Biochemist: The target is leucyl/phenylalanyl-tRNA--protein transferase from Idiomarina loihiensis: MIVQLDPASISFPPAATALHEPNGLLAVGGDLSPGRLIHAYQQGIFPWFSESDPILWWSPNPRAVFFPDQIHTSRSLAKTNRKPNWQMSINCNFAEVVRACADERADKEGTWITEEMIEAYCKLHQLGYAHSVEIWFDNELAGGLYGISVGRAFCGESMFHYKTDASKIALLRFAQYFKKHGGQLIDCQVGNPHLFSLGAVNLHRERFLMKLNIAQQKKMPDTFWQARELPLPGEL

The starting design is a 75-residue minibinder: SNLSFEEIIEIVERELREALERYKEREKRVSPDYARRRFKIEAFLVAWYAYRRYGLSDEQFERLMEIRRNFVAEN

Folding the sequences together gives this model.
Amino acid sequence: MIVQLDPASISFPPAATALHEPNGLLAVGGDLSPGRLIHAYQQGIFPWFSESDPILWWSPNPRAVFFPDQIHTSRSLAKTNRKPNWQMSINCNFAEVVRACADERADKEGTWITEEMIEAYCKLHQLGYAHSVEIWFDNELAGGLYGISVGRAFCGESMFHYKTDASKIALLRFAQYFKKHGGQLIDCQVGNPHLFSLGAVNLHRERFLMKLNIAQQKKMPDTFWQARELPLPGEL
Amino acid sequence: SNLSFEEIIEIVERELREALERYKEREKRVSPDYARRRFKIEAFLVAWYAYRRYGLSDEQFERLMEIRRNFVAEN
């Protein structure tokens, strides 16, 4: 039976107790404290709720992931990616990336993310657990994505684009950089045809959780998440 | 509050029908997948809020959850 989280504890029920319908609903309530959020992501659990909802916690089955070396790059995407106008950065505009993602979803699906959740992600960023990838075109922000690091896994939360293909280029360049430095897994939570067209695959939840646990045995290199512009693609 | 469990079921069923109406309206403006997910969440919350508001037993809550599952499956 689904449970109300105890405000005095950061523990979660086992992911296997999540409802089949709605798929992955695990628990209700708790809070958005950094300790609870970090613990949730480490257990393969994430918050997803609208302003009118209580806090809802999820661990869906199946779980969609990218393996960083298996991003599908069409010929047209590869051609676009070679343009010298693109520049990637890490952690240079985290709050702006989060709000841009929220604004894009509000236009299409209504707002799932609240001001409290945005503030919670910004706190995780300050603590070194949440990260942004920015992609620029002619020195203007063209797109990006953000997510939570869990050892050598990256739990992708959302992405946006102002310019065609910018979010795909951000994902592709980030995945290459991530793989090069020992990244193992990019969590997408729930799959869709767009993600599958880019090479995402579904895993049974138990297999995903096993891979997440393995990825947590080591951290990314100390400098990986430092705010910086990355070299031109020809120099990587 | 002195509502019987049968009266609470009637309230839940009315609120489930209201959630269904919101789902049909939402389908006009958003993707079918998003609208369907939202309906399932709202239907769950109807049962959850009744459980919490009326101080229902766990057995009564499981009864509401069954009513909700059947309603979602039929619609």

Where does it sit?

Structural biologist: Along binder helix 2, F44 and W48 cover a hydrophobic patch around target I2 and V28, I41 meets the target's own W48 and W58, and R38 pairs with target D53. Binder helix 3 reaches target M1 and E21. All structures and binding outcomes here come from computation, not measurement.

Biochemist: In the first trial, does R38K/W48N strengthen binding?

Structural biologist: No, predicted binding weakens greatly. Binder K38 keeps arginine's links to target S50 and D53, but N48 trades tryptophan's contact with target I2, Q4 and V28 for a hydrogen bond to Q4. Lost hydrophobic cover is a plausible cause, though neither swap is isolated.

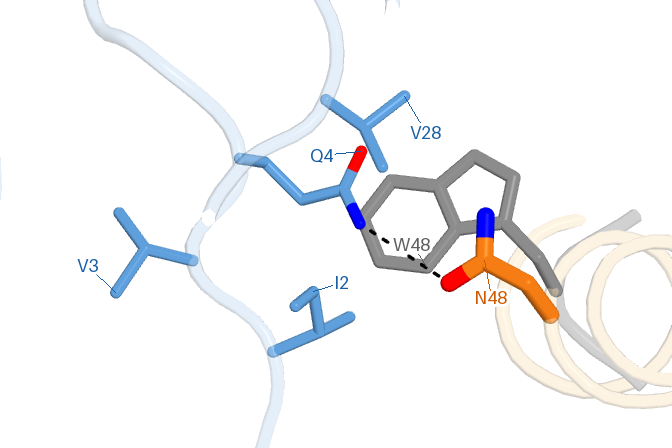
W48N beside target I2, V3, Q4 and V28, with the old side chain gray, the new one orange and target residues blue. Throughout, dashed lines are the polar contacts of just the one model drawn; some don't hold up in repeat predictions, and the text doesn't count them.

Biochemist: Would it bind better or worse after I41Y/D58M?

Structural biologist: Far worse, the prediction says. Binder I41 originally meets the target tryptophans and D58 meets target M1, but this variant cannot be placed reliably. Tyrosine may be too bulky there.

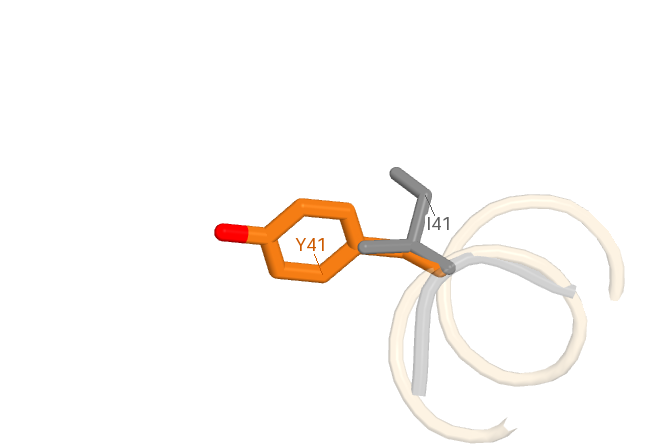
I41Y, with the old binder laid onto the new pose and no target residue close enough to draw.

Biochemist: How does K40Y/E62F alter the interaction?

Structural biologist: It leaves predicted binding about the same. Binder Y40 lies against target E21 and P22 as lysine does, while position 62 loses only a glancing touch with target M1. The start remains the working design.

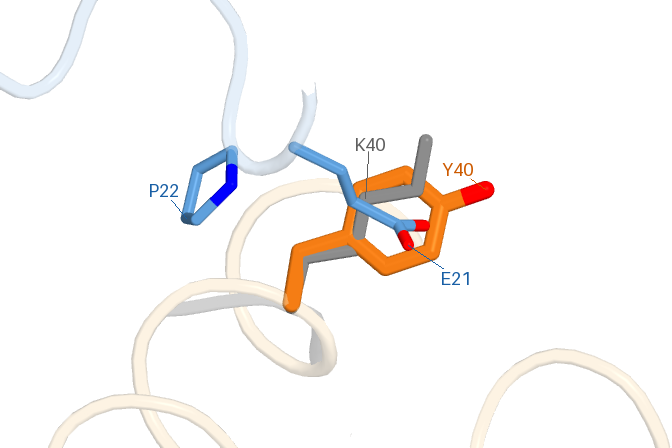
K40Y beside target E21 and P22.

Biochemist: Does K40R/L45Y give stronger binding?

Structural biologist: No, modelled binding is much weaker, and the pose changes. Binder position 40 leaves target E21 and P22 for E51, D53 and P54, while position 45 leaves target P54 to hydrogen-bond with the I2 backbone. New hydrogen bonds need not compensate for a rearranged interface.

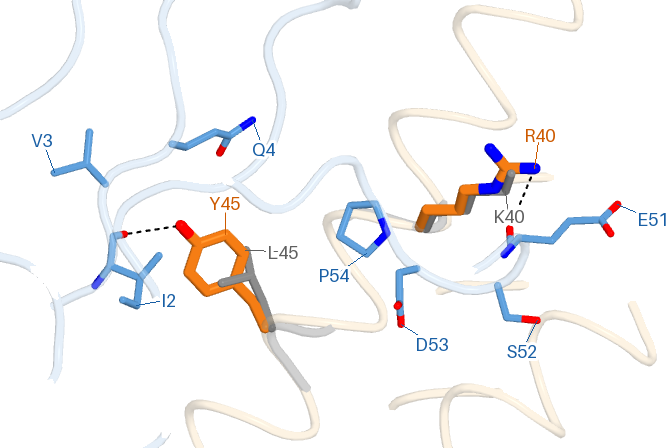
K40R/L45Y with target I2, V3, Q4, E51, S52, D53 and P54, the old binder laid onto the new pose.

Biochemist: Better or worse after F44W/R68K?

Structural biologist: Neither, predicted binding is similar. Binder W44 keeps phenylalanine's partners, target I2, L19, P22, L25 and V28, suggesting room for a larger ring. Binder K68 loses arginine's hold on target E21, but binder K40 gains a salt bridge there, perhaps compensating.

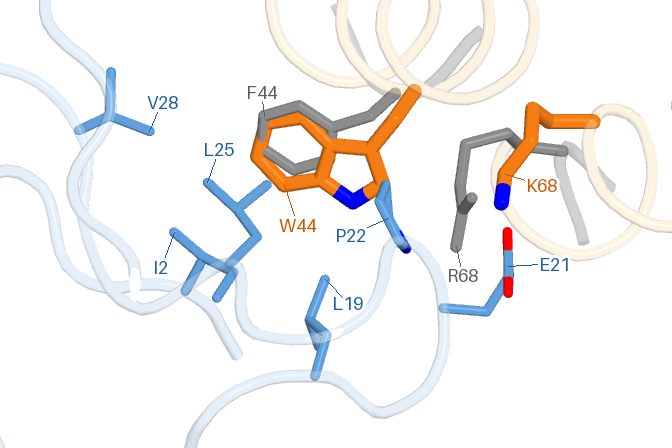
F44W/R68K beside target I2, L19, E21, P22, L25 and V28.

Biochemist: What does D58W/V72Y do to the interaction?

Structural biologist: The computed interaction is sharply diminished. Beforehand, binder D58 rests against target M1 and V72 grazes target E21. With both aromatics, no dependable placement emerges, so contacts cannot explain the loss.

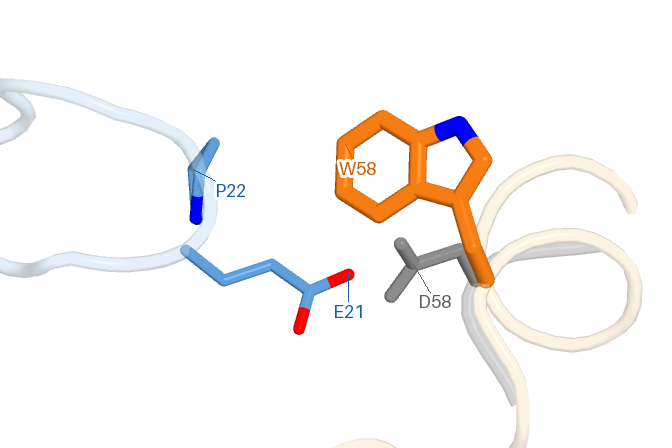
D58W with target E21 and P22, the old binder laid onto the new pose.

Biochemist: Does I41R/W48Q bind more strongly than the working design?

Structural biologist: No, predicted binding falls steeply. Both binder positions abandon their hydrophobic partners as the pose changes: R41 reaches target Q87, W136, N139 and E229, and Q48 meets target Y162. Long polar side chains probably suit the original patches poorly.

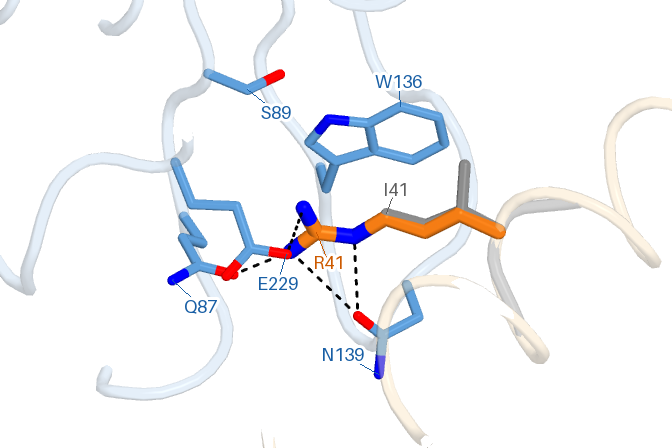
I41R with target Q87, S89, W136, N139 and E229, the old binder laid onto the new pose.

Biochemist: Would binding be better or worse with I41T/Y49N?

Structural biologist: Better, by prediction, and both swaps enter the working design. The smaller binder T41 keeps target W58 but lets go of target W48, while N49 drops tyrosine's faint contact with target S52 and P54. Binder L45 gains target D53 and L56, so trimming bulk may help the helix settle, though either swap could be responsible.

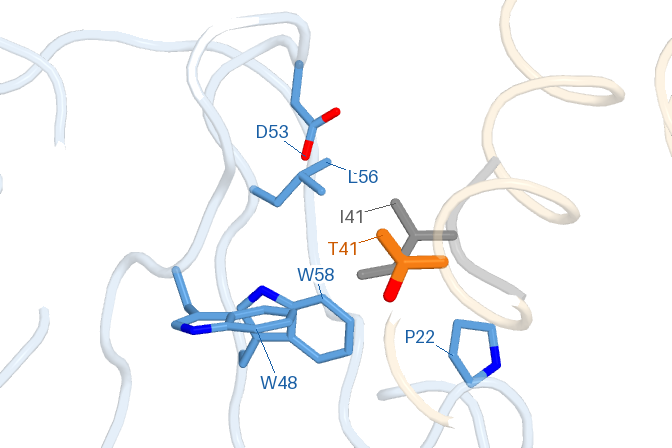
I41T beside target P22, W48, D53, L56 and W58.

Biochemist: Tell me how R29N/F61Y alters the interaction.

Structural biologist: It is greatly diminished in the model. Binder R29 had brushed target K108 and G110, and F61 had rested on target M1. The binder now sits differently, with neither replacement holding a steady contact, and the cause is unclear.

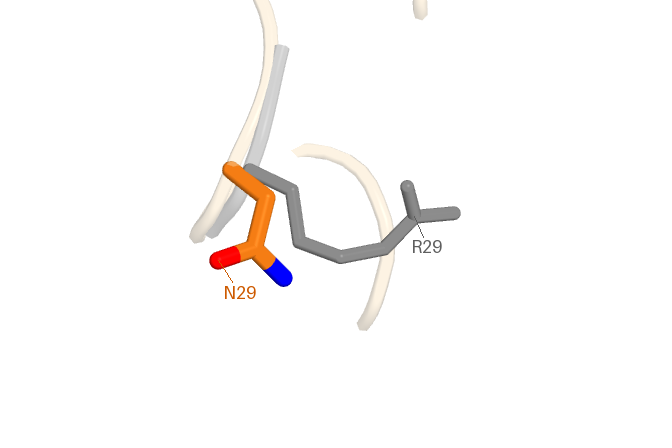
R29N, with the old binder laid onto the new pose and no target residue near enough to draw.

Biochemist: Does Y34T/D58Y bring stronger binding?

Structural biologist: No, expected binding roughly matches the working design, which stays. Binder T34 loses tyrosine's contacts with target W48 and E109 and its hydrogen bond to T111. In an altered pose, binder position 58 moves from target M1 to E21 and P22, where its new ring may offset that loss.

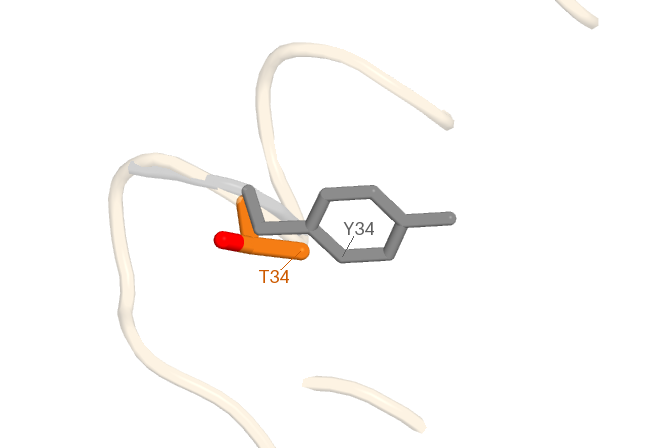
Y34T, with the old binder laid onto the new pose and no target residue within drawing distance.

Biochemist: Better or worse with K40Q/F61Y?

Structural biologist: Predicted binding is better, and both swaps are kept. Binder Q40 gives up a salt bridge to target E21 but lies against both E21 and P22. Binder Y61 retains target M1 and adds a hydrogen bond to the I2 backbone, something phenylalanine's side chain cannot offer. F61Y also appeared in a much poorer variant, so its companion swap seems to matter.

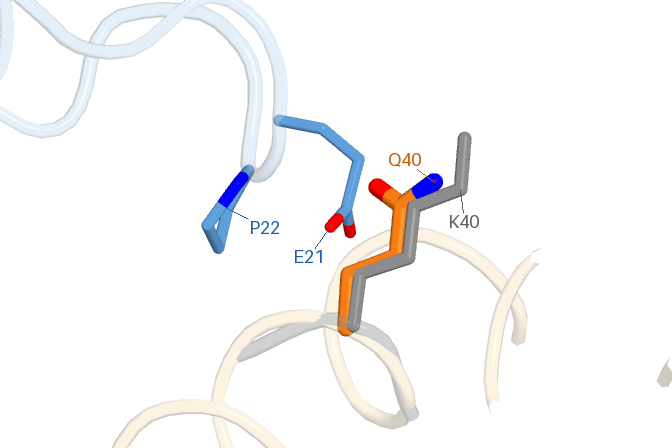
K40Q beside target E21 and P22.

Biochemist: How does F44W/R52L change the interaction?

Structural biologist: Its computed strength is essentially unaltered, so neither swap is kept. Binder W44 adds target V28 to phenylalanine's contacts, while L52 loses arginine's hydrogen bond to target Q4. Binder Y61 and R68 also lose their bonds to the target backbone, so gains and losses may cancel.

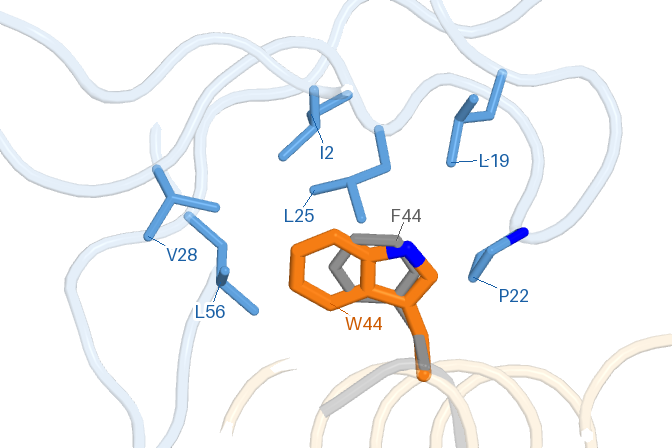
F44W beside target I2, L19, P22, L25, V28 and L56.

Biochemist: Does W48F/D58L strengthen binding?

Structural biologist: No, it is predicted to weaken greatly. In a changed pose, binder position 48 keeps target I2 but exchanges Q4 and V28 for L19 and L25, and position 58 leaves target M1 to skim E21. A smaller ring may not replace tryptophan, though the other swap could contribute.

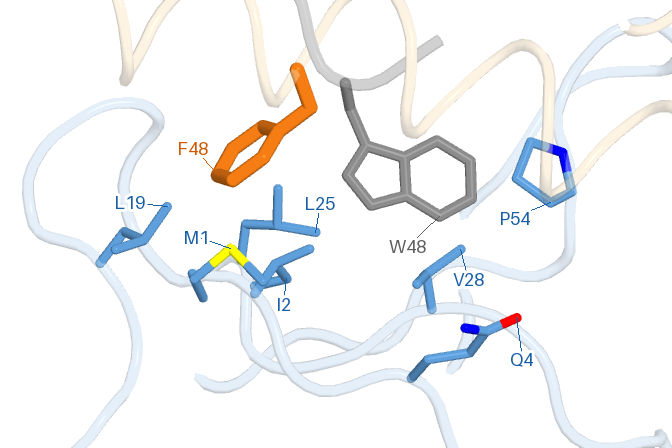
W48F beside target M1, I2, Q4, L19, L25, V28 and P54.

Biochemist: Would R38Y/Y51M bind better or worse?

Structural biologist: Much worse, in the prediction. Binder R38's hydrogen bond to target S50 and salt bridge to D53 disappear, and Y38 lands by target Q4 and P7 in another pose. Binder position 51 loses target M1. The positive charge may help orient the helix.

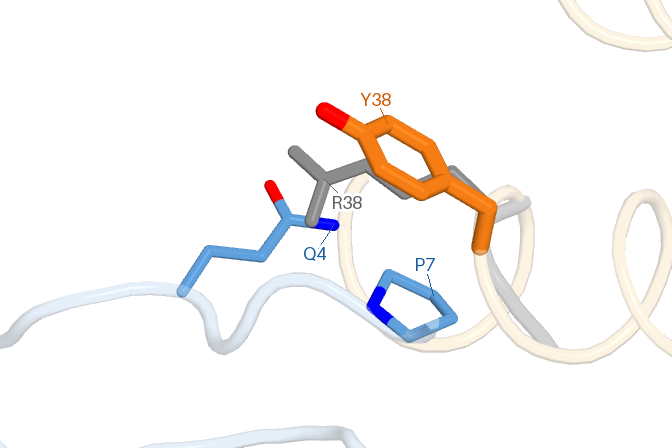
R38Y with target Q4 and P7, the old binder laid onto the new pose.

Biochemist: How does R37H/V46A alter the interaction?

Structural biologist: The predicted interaction is slightly enhanced, and both swaps are carried forward. Binder H37 loses arginine's hydrogen bond to the target N23 backbone but touches target W58 as well as W48, plausibly because its ring suits that aromatic surface. Binder position 46 has no lasting target contact either way, so its contribution is unclear.

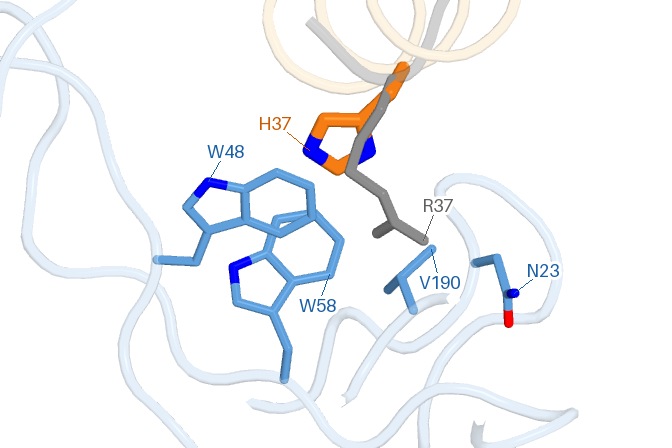
R37H beside target N23, W48, W58 and V190.

Biochemist: Which design is best overall?

Structural biologist: The one carrying R37H/K40Q/I41T/V46A/Y49N/F61Y, with a confidently modelled interface and far better predicted binding than the start: SNLSFEEIIEIVERELREALERYKEREKRVSPDYARHRFQTEAFLAAWNAYRRYGLSDEQYERLMEIRRNFVAEN

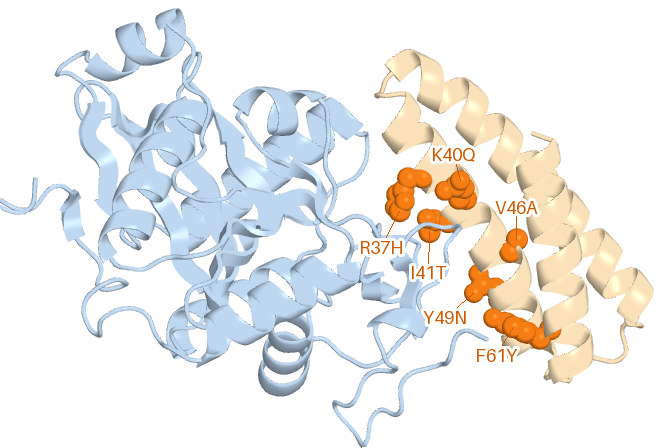
The final complex, with the target pale blue, the binder pale orange and side chains that differ from the start as orange spheres.

Biochemist: So what does this target want from a binder?

Structural biologist: The predictions favor aromatic cover of the target patch around I2, L25 and V28. Binder position 44 accepts phenylalanine or tryptophan, whereas every variant replacing binder W48 fares far worse. Near the target tryptophans, they favor histidine at binder 37 and a compact residue such as threonine at 41, with binder L45 against target D53, P54 and L56.

Around that core, they favor a positive residue at binder 38 facing target S50 and D53, glutamine at 40 against target E21 and P22, and tyrosine at 61 reaching the target I2 backbone. Binder Y34 and R68 add hydrogen bonds, though variants lacking either hold level.

Because the swaps come in pairs, single-position lessons remain inferences. Still, the predictions argue against long or bulky residues at binder 41, removing the charge at 38, or shrinking 48. Hydrophobic or aromatic replacements at binder 58 never accompany a gain, and neither does any shift to a different pose.